# Fitting a minibinder to a DUF5655 domain

How can a small protein hold on to a surface where greasy side chains lie among charged and polar ones? It has to cover the former without burying the latter unpaired. That is the problem posed by this site on a DUF5655 domain-containing protein from Microbacterium. The structures and binding outcomes here are all predictions, with no affinity measurements behind them.

The target sequence: MVGMDAQSLFPGPLETVYCALREHVLALDDGVIEEFKKTQVSFGLARKFVWLTPLTKTNALLVIDLWHQHEDPMVRTVIRYRPDKFTHQIEVRTADEIDEVSRLGWLEEAAAWGRNDRPNDAGS

The starting binder, 68 residues long: SEAYAEYIFRLMVEIIFDQFESEYGEVYIEVLEKYRISDDTLLYVLAVRDKNGNVIAYIPLAIPLPEQ

This is the structural model for those sequences.
């Protein structure tokens, strides 16, 4: 059962996207903290690493902070704020797209970012 | 439309604020520039400043204009 904030922010088809994201992200670490704001939900550890916000009635924007840049058609934009910080933006419409992001290992990498747990080869 | 661009801008700024706040603590976002770079795109240039006024980042934020 999702909370009232989740139903308010992610109604209809967006609810399945949110639920898939929440399920995957909370499984990454017992310490993950979920926070709802007016227009977004975020997940954090030592720092936040994943956000979801509705764009339309049927799609949302998934924003994830990663140690590496990834090449994939689902990535809308990557912003590199510094040599080791790559913010990926992905428009998502379905739970399957969230499952794919998870299968690619990107949510695990995002949690490592959130832990400030730098891998050996995090860019230059 | 301009209303759509303003809506998307607000959503993205809220995420950017939260992103930097979670990493740096107290931050401020300043809009430095807003201009149209094409028939279907607005560009905002933001500065993120720490509590001491130092610029942490300059962020180019491109917002689509699907209704022209």
């Amino acid at each position: 059962m999702v909370g009232m904030d989740a139903q308010s922010l992610f109604p209809g088809p967006l609810e399945t996207v949110y639920c898939a994201l929440r399920e995957h992200v909370l499984a990454l670490d017992d310490g993950v903290i979920e926070e709802f704001k007016k227009t977004q939900v975020s997940f954090g550890l030592a720092r936040k690493f994943v956000w979801l916000t509705p764009l339309t009635k049927t799609n949302a924007l998934l924003v994830i902070d990663l140690w590496h840049q990834h090449e994939d058609p689902m990535v809308r934009t990557v912003i590199r704020y510094r040599p080791d910080k790559f913010t990926h933006q992905i428009e998502v419409r379905t739970a399957d797209e969230i499952d794919e992001v998870s299968r690619l290992g990107w949510l695990e990498e995002a949690a490592a970012w959130g832990r400030n747990d730098r891998p050996n080869d995090a860019g230059s | 439309s301009e209303a759509y661009a303003e809506y998307i801008f607000r959503l993205m700024v809220e995420i950017i604020f939260d992103q930097f706040e979670s990493e740096y603590g107290e931050v401020y976002i300043e809009v430095l520039e807003k201009y149209r770079i094409s028939d279907d795109t607005l560009l905002y240039v933001l500065a993120v400043r720490d509590k001491n006024g130092n610029v942490i980042a300059y962020i180019p934020l491109a917002i689509p204009l699907p209704e022209q």

The binder lays its first helix across the target's strands and neighboring loops. Each design mutates the parent, meaning the best design so far, and is compared with it.

## The binder's tail and first helix

What happens when the binder's glutamate 67 is mutated to proline? The ranking hardly moves, and the parent stays. Neither side chain makes lasting contact with the target from this loop position, so there seems little to gain or lose.

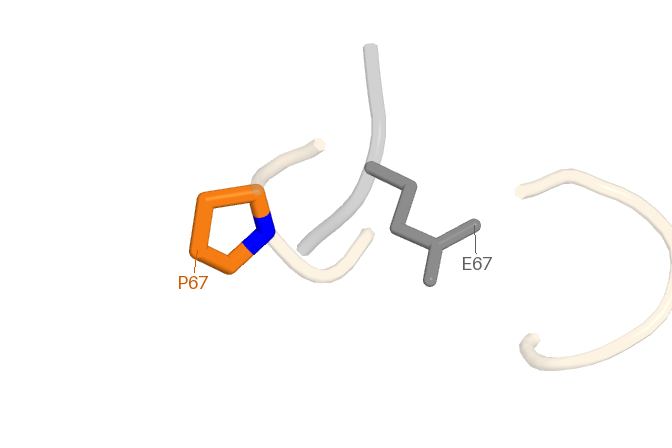
Glutamate 67 to proline, with no target residue near enough to draw; close-ups show old side chains in gray, new ones in orange and target residues in blue. In every panel, a dashed line is a polar contact in that particular model; the text goes by what most predictions agree on, which may be fewer bonds.

How does the binder take leucine 11 to phenylalanine, glutamate 14 to arginine, phenylalanine 20 to leucine and isoleucine 59 to leucine? It ranks far lower, with no reliable placement on the target. In the parent, Leu11 and Glu14 meet the target's Thr39, while Phe20 and Ile59 rest against its Tyr81. Both patches change at once, so either could be responsible.

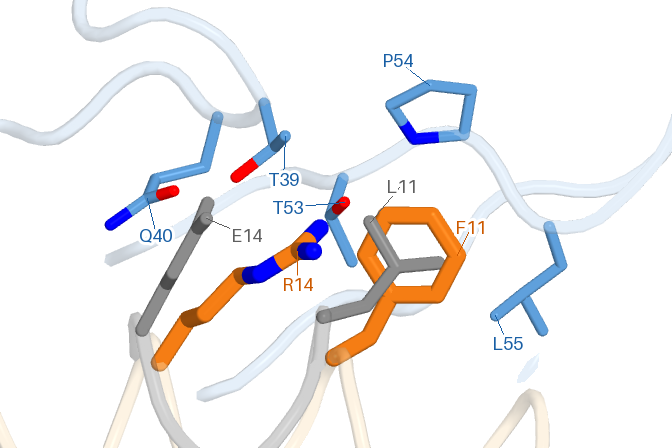
Leucine 11 to phenylalanine and glutamate 14 to arginine, near target Thr39, Gln40 and Thr53.

What about leucine 11 to threonine with glutamine 19 to phenylalanine? The predicted effect is strongly negative, and the binding mode becomes uncertain. The binder's Gln19 lies against the target's Trp51 and Tyr81 while hydrogen-bonding to its Asp65 and Thr87. Phenylalanine cannot make those bonds, a plausible cost, though shortening residue 11 may also matter.

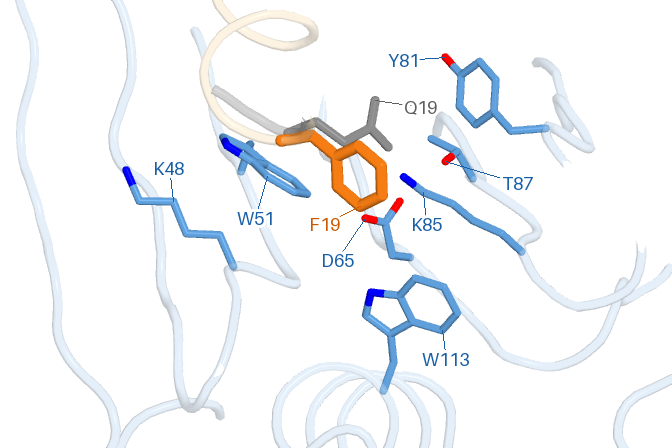
Glutamine 19 to phenylalanine, overlaid on the parent's pose beside target Trp51, Asp65, Tyr81 and Thr87.

And glutamate 23 to tryptophan alone? This design falls far behind in the prediction and cannot be positioned with confidence. The binder's Glu23 forms salt bridges with the target's Arg47, Arg82 and Lys85. A bulky, uncharged ring probably suits that crowded, positive neighborhood poorly.

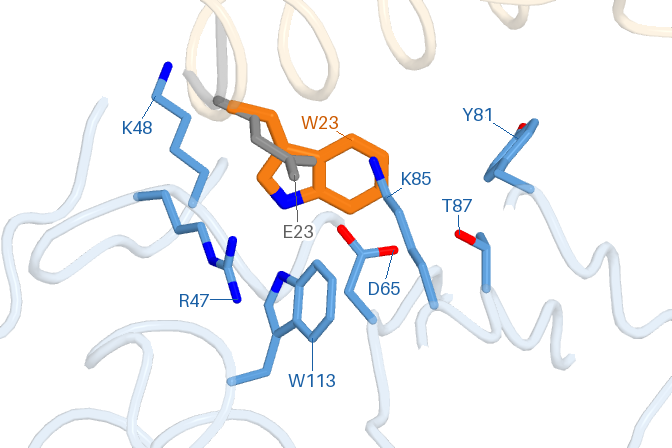
Glutamate 23 to tryptophan, overlaid on the parent's pose near target Arg47, Lys48 and Lys85.

Where do leucine 11 to arginine and phenylalanine 20 to histidine lead? The modelled interface improves, and this design becomes the parent. The binder's Arg11 keeps leucine's contact with target Thr39 and adds hydrogen bonds to that residue's backbone and to Thr53. His20 sits against the target's Tyr81, as phenylalanine did. Arginine's long stem and polar tip offer the likelier explanation, but the mutations are not tested separately.

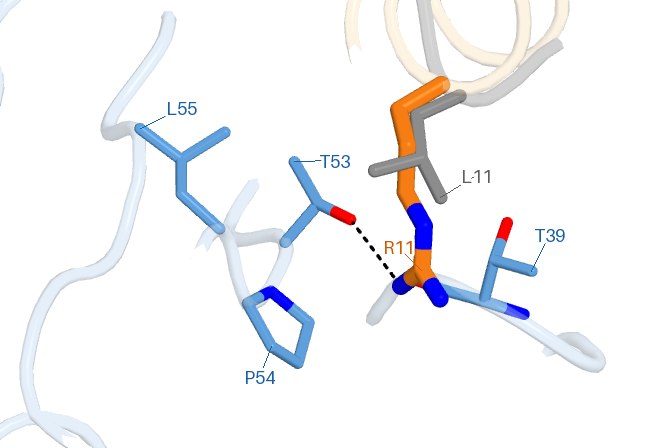
Leucine 11 to arginine, beside target Thr39, Thr53, Pro54 and Leu55.

## Along the helix face

What follows from tyrosine 7 to leucine, glutamate 14 to aspartate, phenylalanine 17 to lysine and serine 22 to glutamate? Together they are expected to enhance affinity, and all are carried forward. The binder's Leu7 and Asp14 preserve contact with target Leu55 and Thr39, respectively, and residue 17 remains unengaged. Glu22 now lies along the target's Arg47 as well as Lys48, while binder Tyr4 gains hydrogen bonds to target Asn59 and Glu91.

The binder's Glu23 loses its salt bridges here, so they appear dispensable in this setting. Tryptophan's bulk may therefore have been the greater problem at that position.

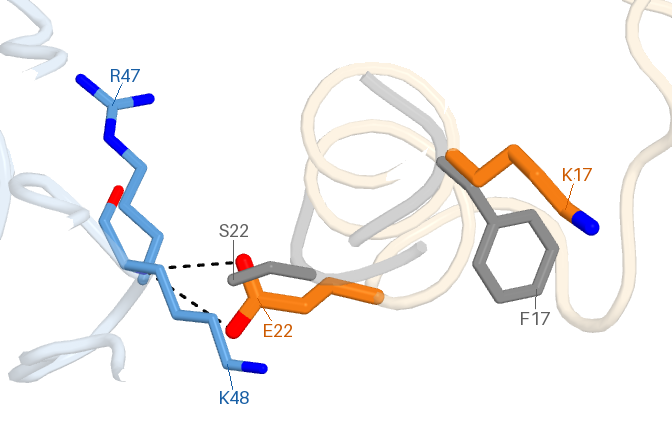
Serine 22 to glutamate and phenylalanine 17 to lysine, with target Arg47 and Lys48.

How do tyrosine 4 to lysine, leucine 7 to asparagine, arginine 11 to serine and methionine 12 to serine fare? The modelled interface deteriorates sharply. Every new side chain finds a polar partner: Lys4 pairs with target Glu91, and Asn7, Ser11 and Ser12 bond to the target's Leu55 backbone, Thr53 and Gln89, respectively. Yet binder residues 4 and 7 stop covering target Leu55, and Met12's contact with target Leu61 and Val63 disappears. Polar bonds, which compete with water, seem a poor exchange for that hydrophobic cover.

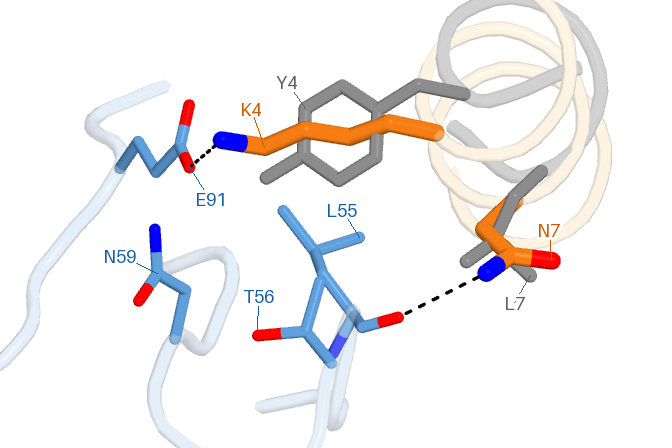
Tyrosine 4 to lysine and leucine 7 to asparagine, near target Leu55, Thr56, Asn59 and Glu91.

What of arginine 11 to histidine, isoleucine 15 to lysine, leucine 61 to valine and alanine 62 to phenylalanine? The design ranks much lower and has no dependable docked position. The binder's Ile15 covers the target's Trp51 and Val63, an awkward place to put a charge. Histidine also lacks Arg11's reach, and the other mutations alter a binder strand that meets target Ile79, so the cause stays open.

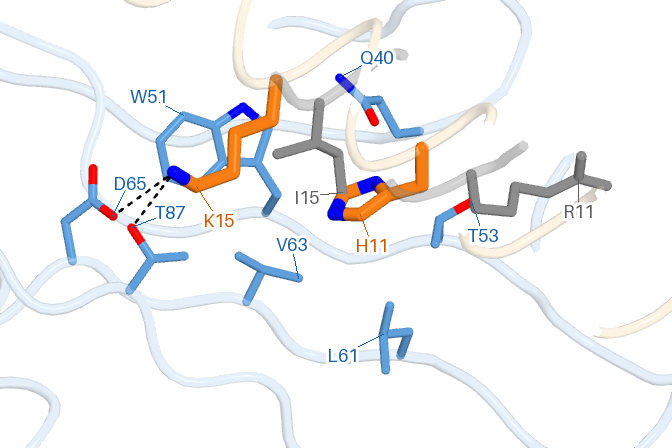
Arginine 11 to histidine and isoleucine 15 to lysine, near target Trp51, Thr53 and Val63.

## The tail and the center of the site

What does proline 66 to lysine do on its own? It comes out ahead in the prediction, giving a new parent. The binder's Pro66 had no persistent contact, whereas Lys66 hydrogen-bonds through its backbone to target Arg76. Further along the tail, Glu67 pairs with target Arg93, and Gln68 makes backbone hydrogen bonds to target Glu91 and Arg93, although binder Tyr4 leaves target Leu55 and Thr56. Proline restricts the chain and has no amide hydrogen, so removing it may let the tail settle.

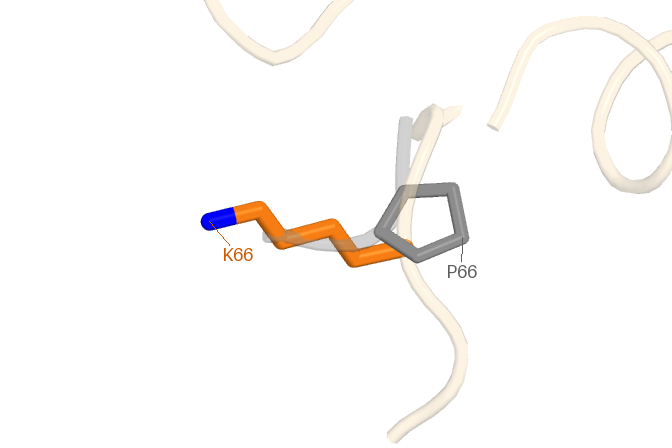
Proline 66 to lysine, with no target residue close enough to be drawn.

Suppose the mutations are arginine 11 to phenylalanine, aspartate 18 to threonine, glutamate 21 to aspartate and isoleucine 59 to arginine? Predicted binding suffers badly, and no trustworthy complex emerges. Phenylalanine cannot supply Arg11's hydrogen bonds, nor threonine Asp18's salt bridges to target Lys37 and Lys48. The binder's Glu21, another partner of Lys37, is shortened, and a charge replaces Ile59 beside target Ile79 and Tyr81. Any of these could contribute.

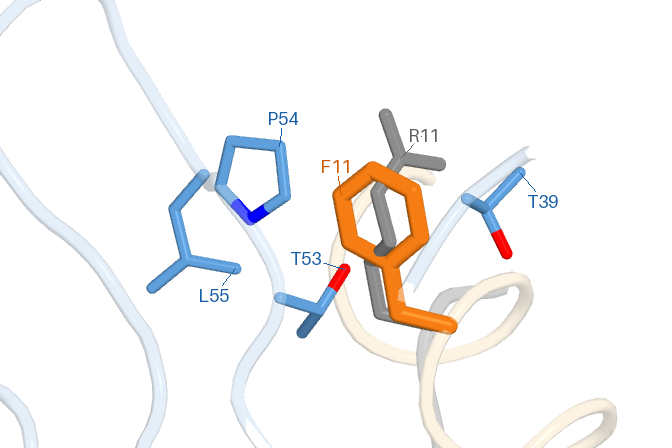
Arginine 11 to phenylalanine, beside target Thr39, Thr53, Pro54 and Leu55.

What comes of isoleucine 8 to leucine, methionine 12 to isoleucine, aspartate 14 to tyrosine and glutamine 19 to glutamate? The design lands far behind in the prediction, its placement unresolved. The binder's Gln19 hydrogen-bonds to target Asp65, and glutamate would set one negative charge against another. That is a reasonable suspect, but the contacts of binder residues 8, 12 and 14 with target Leu55, Leu61 and Thr39 are also at stake.

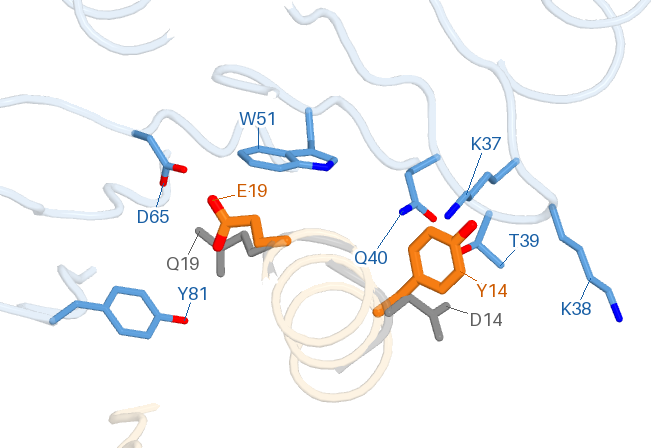
Glutamine 19 to glutamate and aspartate 14 to tyrosine, overlaid on the parent's pose near target Thr39, Trp51, Asp65 and Tyr81.

## Around the target's Leu55 and Trp51

How do isoleucine 8 to valine and valine 13 to alanine compare? The predicted effect is about neutral, so neither is adopted here. The binder's Val8 still reaches target Leu55, and residue 13 has no regular partner in either form. Small contact gains and losses elsewhere appear to cancel.

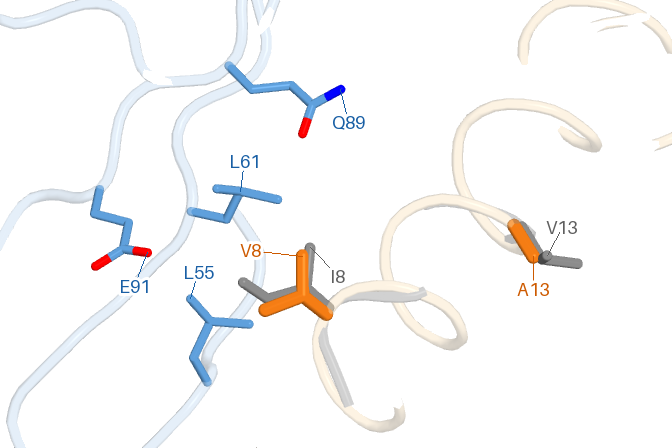
Isoleucine 8 to valine and valine 13 to alanine, with target Leu55, Leu61, Gln89 and Glu91.

What if leucine 7 to tyrosine, arginine 11 to leucine, aspartate 14 to glutamate and histidine 20 to phenylalanine restore the starting residues? The combination is expected to reduce affinity greatly. The binder's Leu11 still touches target Thr39 but gives up arginine's bonds to Thr53 and the Pro54 backbone. Glu14 only grazes the target, and binder Tyr4 loses its bonds to target Asn59 and Glu91. Since residues 7 and 20 keep their partners, the lost polar network is the more probable cause.

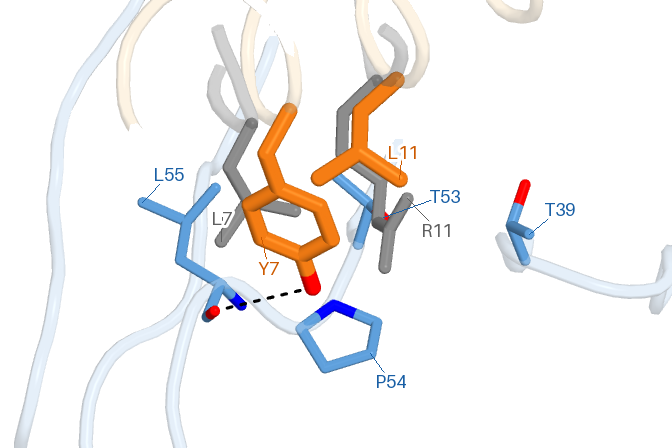
Arginine 11 to leucine and leucine 7 to tyrosine, near target Thr39, Thr53, Pro54 and Leu55.

Where do isoleucine 15 to valine, aspartate 18 to threonine, lysine 66 to aspartate and glutamine 68 to tyrosine leave the design? It ranks far below the parent. The binder's Val15 no longer reaches target Trp51, and Thr18 forfeits both the hydrogen bond to that ring and the salt bridges to target Lys37 and Lys48. The tail's backbone bonds vanish too, so the damage may be shared between the regions.

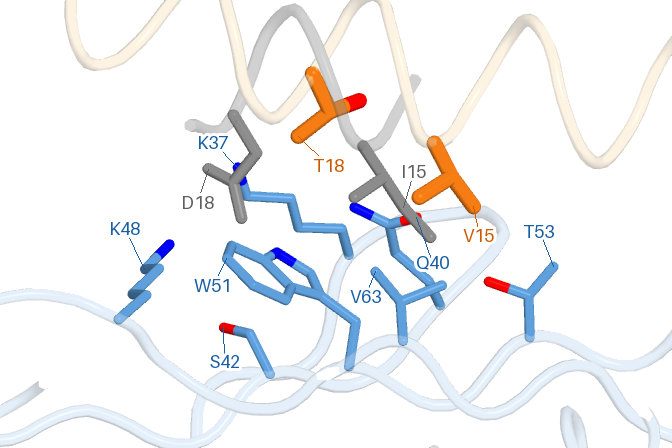
Aspartate 18 to threonine and isoleucine 15 to valine, near target Lys37, Lys48, Trp51 and Val63.

How about leucine 7 to phenylalanine, isoleucine 8 to tryptophan, aspartate 18 to glutamate and glutamate 21 to glutamine? The prediction is essentially level, and the parent stands. The binder's Glu18 retains aspartate's salt bridges and its bond to target Trp51, suggesting that charge matters more than length here. Trp8 spreads over target Leu55, Leu61, Arg76 and Glu91, but Phe7 scarcely meets Leu55 and Gln21 loses the pairing with target Lys37. More contact at one position need not yield a net gain.

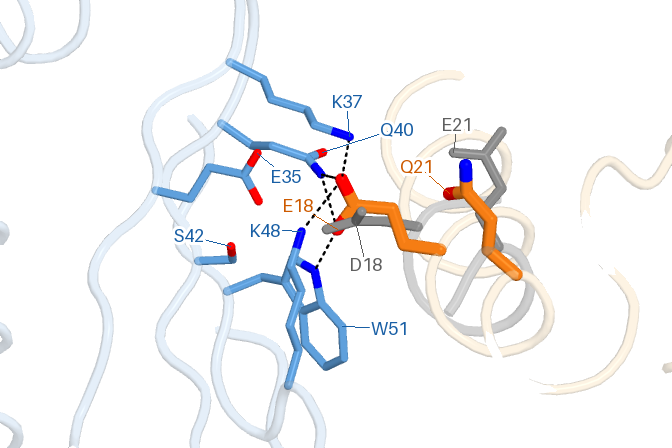
Aspartate 18 to glutamate and glutamate 21 to glutamine, near target Glu35, Lys37, Lys48 and Trp51.

## The binder's strands

What results from isoleucine 8 to valine, tyrosine 28 to threonine, alanine 57 to glutamine and isoleucine 59 to alanine? The predicted effect is positive, and the mutations are kept. The binder's Gln57 newly contacts target Tyr81, which Ala59 still touches despite leaving Ile79. Binder Asp40 gains a salt bridge with target Arg76, Val8 stays on target Leu55, and residue 28 remains unengaged. Val8 appeared earlier without benefit, which points toward the strand mutations without singling one out.

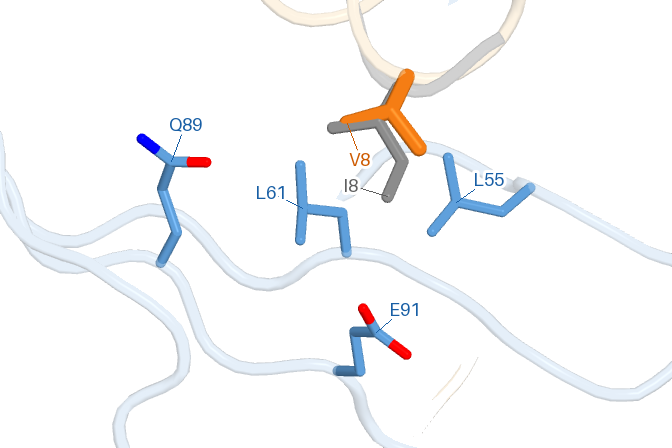
Isoleucine 8 to valine, with target Leu55, Leu61, Gln89 and Glu91.

## What the target asks of a binder

That design is the best overall, ranking far above the start with a confidently predicted interface.

Its sequence: SEAYAELVFRRMVDIIKDQHEEEYGEVTIEVLEKYRISDDTLLYVLAVRDKNGNVIQYAPLAIPLKEQ

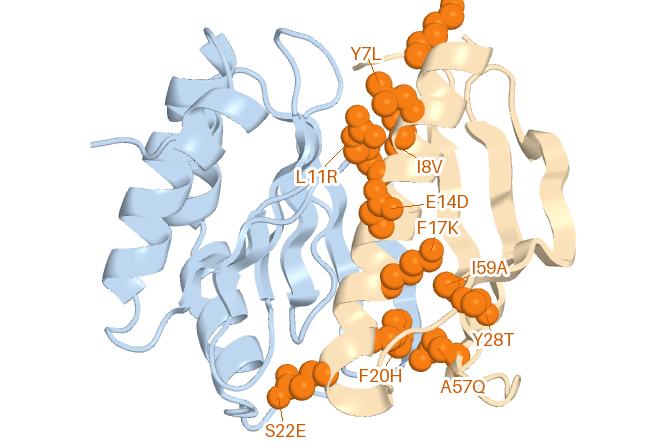
The final complex, with the target in pale blue, the binder in pale orange and side chains that differ from the start as orange spheres.

The predictions favor a helix with hydrophobic side chains at binder positions 7, 8, 12 and 15, covering the target's Leu55, Leu61, Val63 and Trp51. Around them they favor well-matched polar groups: binder Tyr4 for target Asn59 and Glu91, Arg11 along target Thr39 to Leu55, and Asp14 for Thr39. An acid at binder position 18 suits target Lys37 and Lys48, and neutral Gln19 suits target Asp65, Tyr81 and Thr87. Beyond the helix, they favor strand contacts with target Tyr81 and a tail whose backbone can reach target Arg76 and Glu91.

They disfavor tryptophan at binder position 23 and prefer lysine to proline at 66. With less certainty, since these mutations came in groups, they argue against making the hydrophobic face polar, shortening Ile15, removing the charge at 18, or replacing Arg11 or Gln19.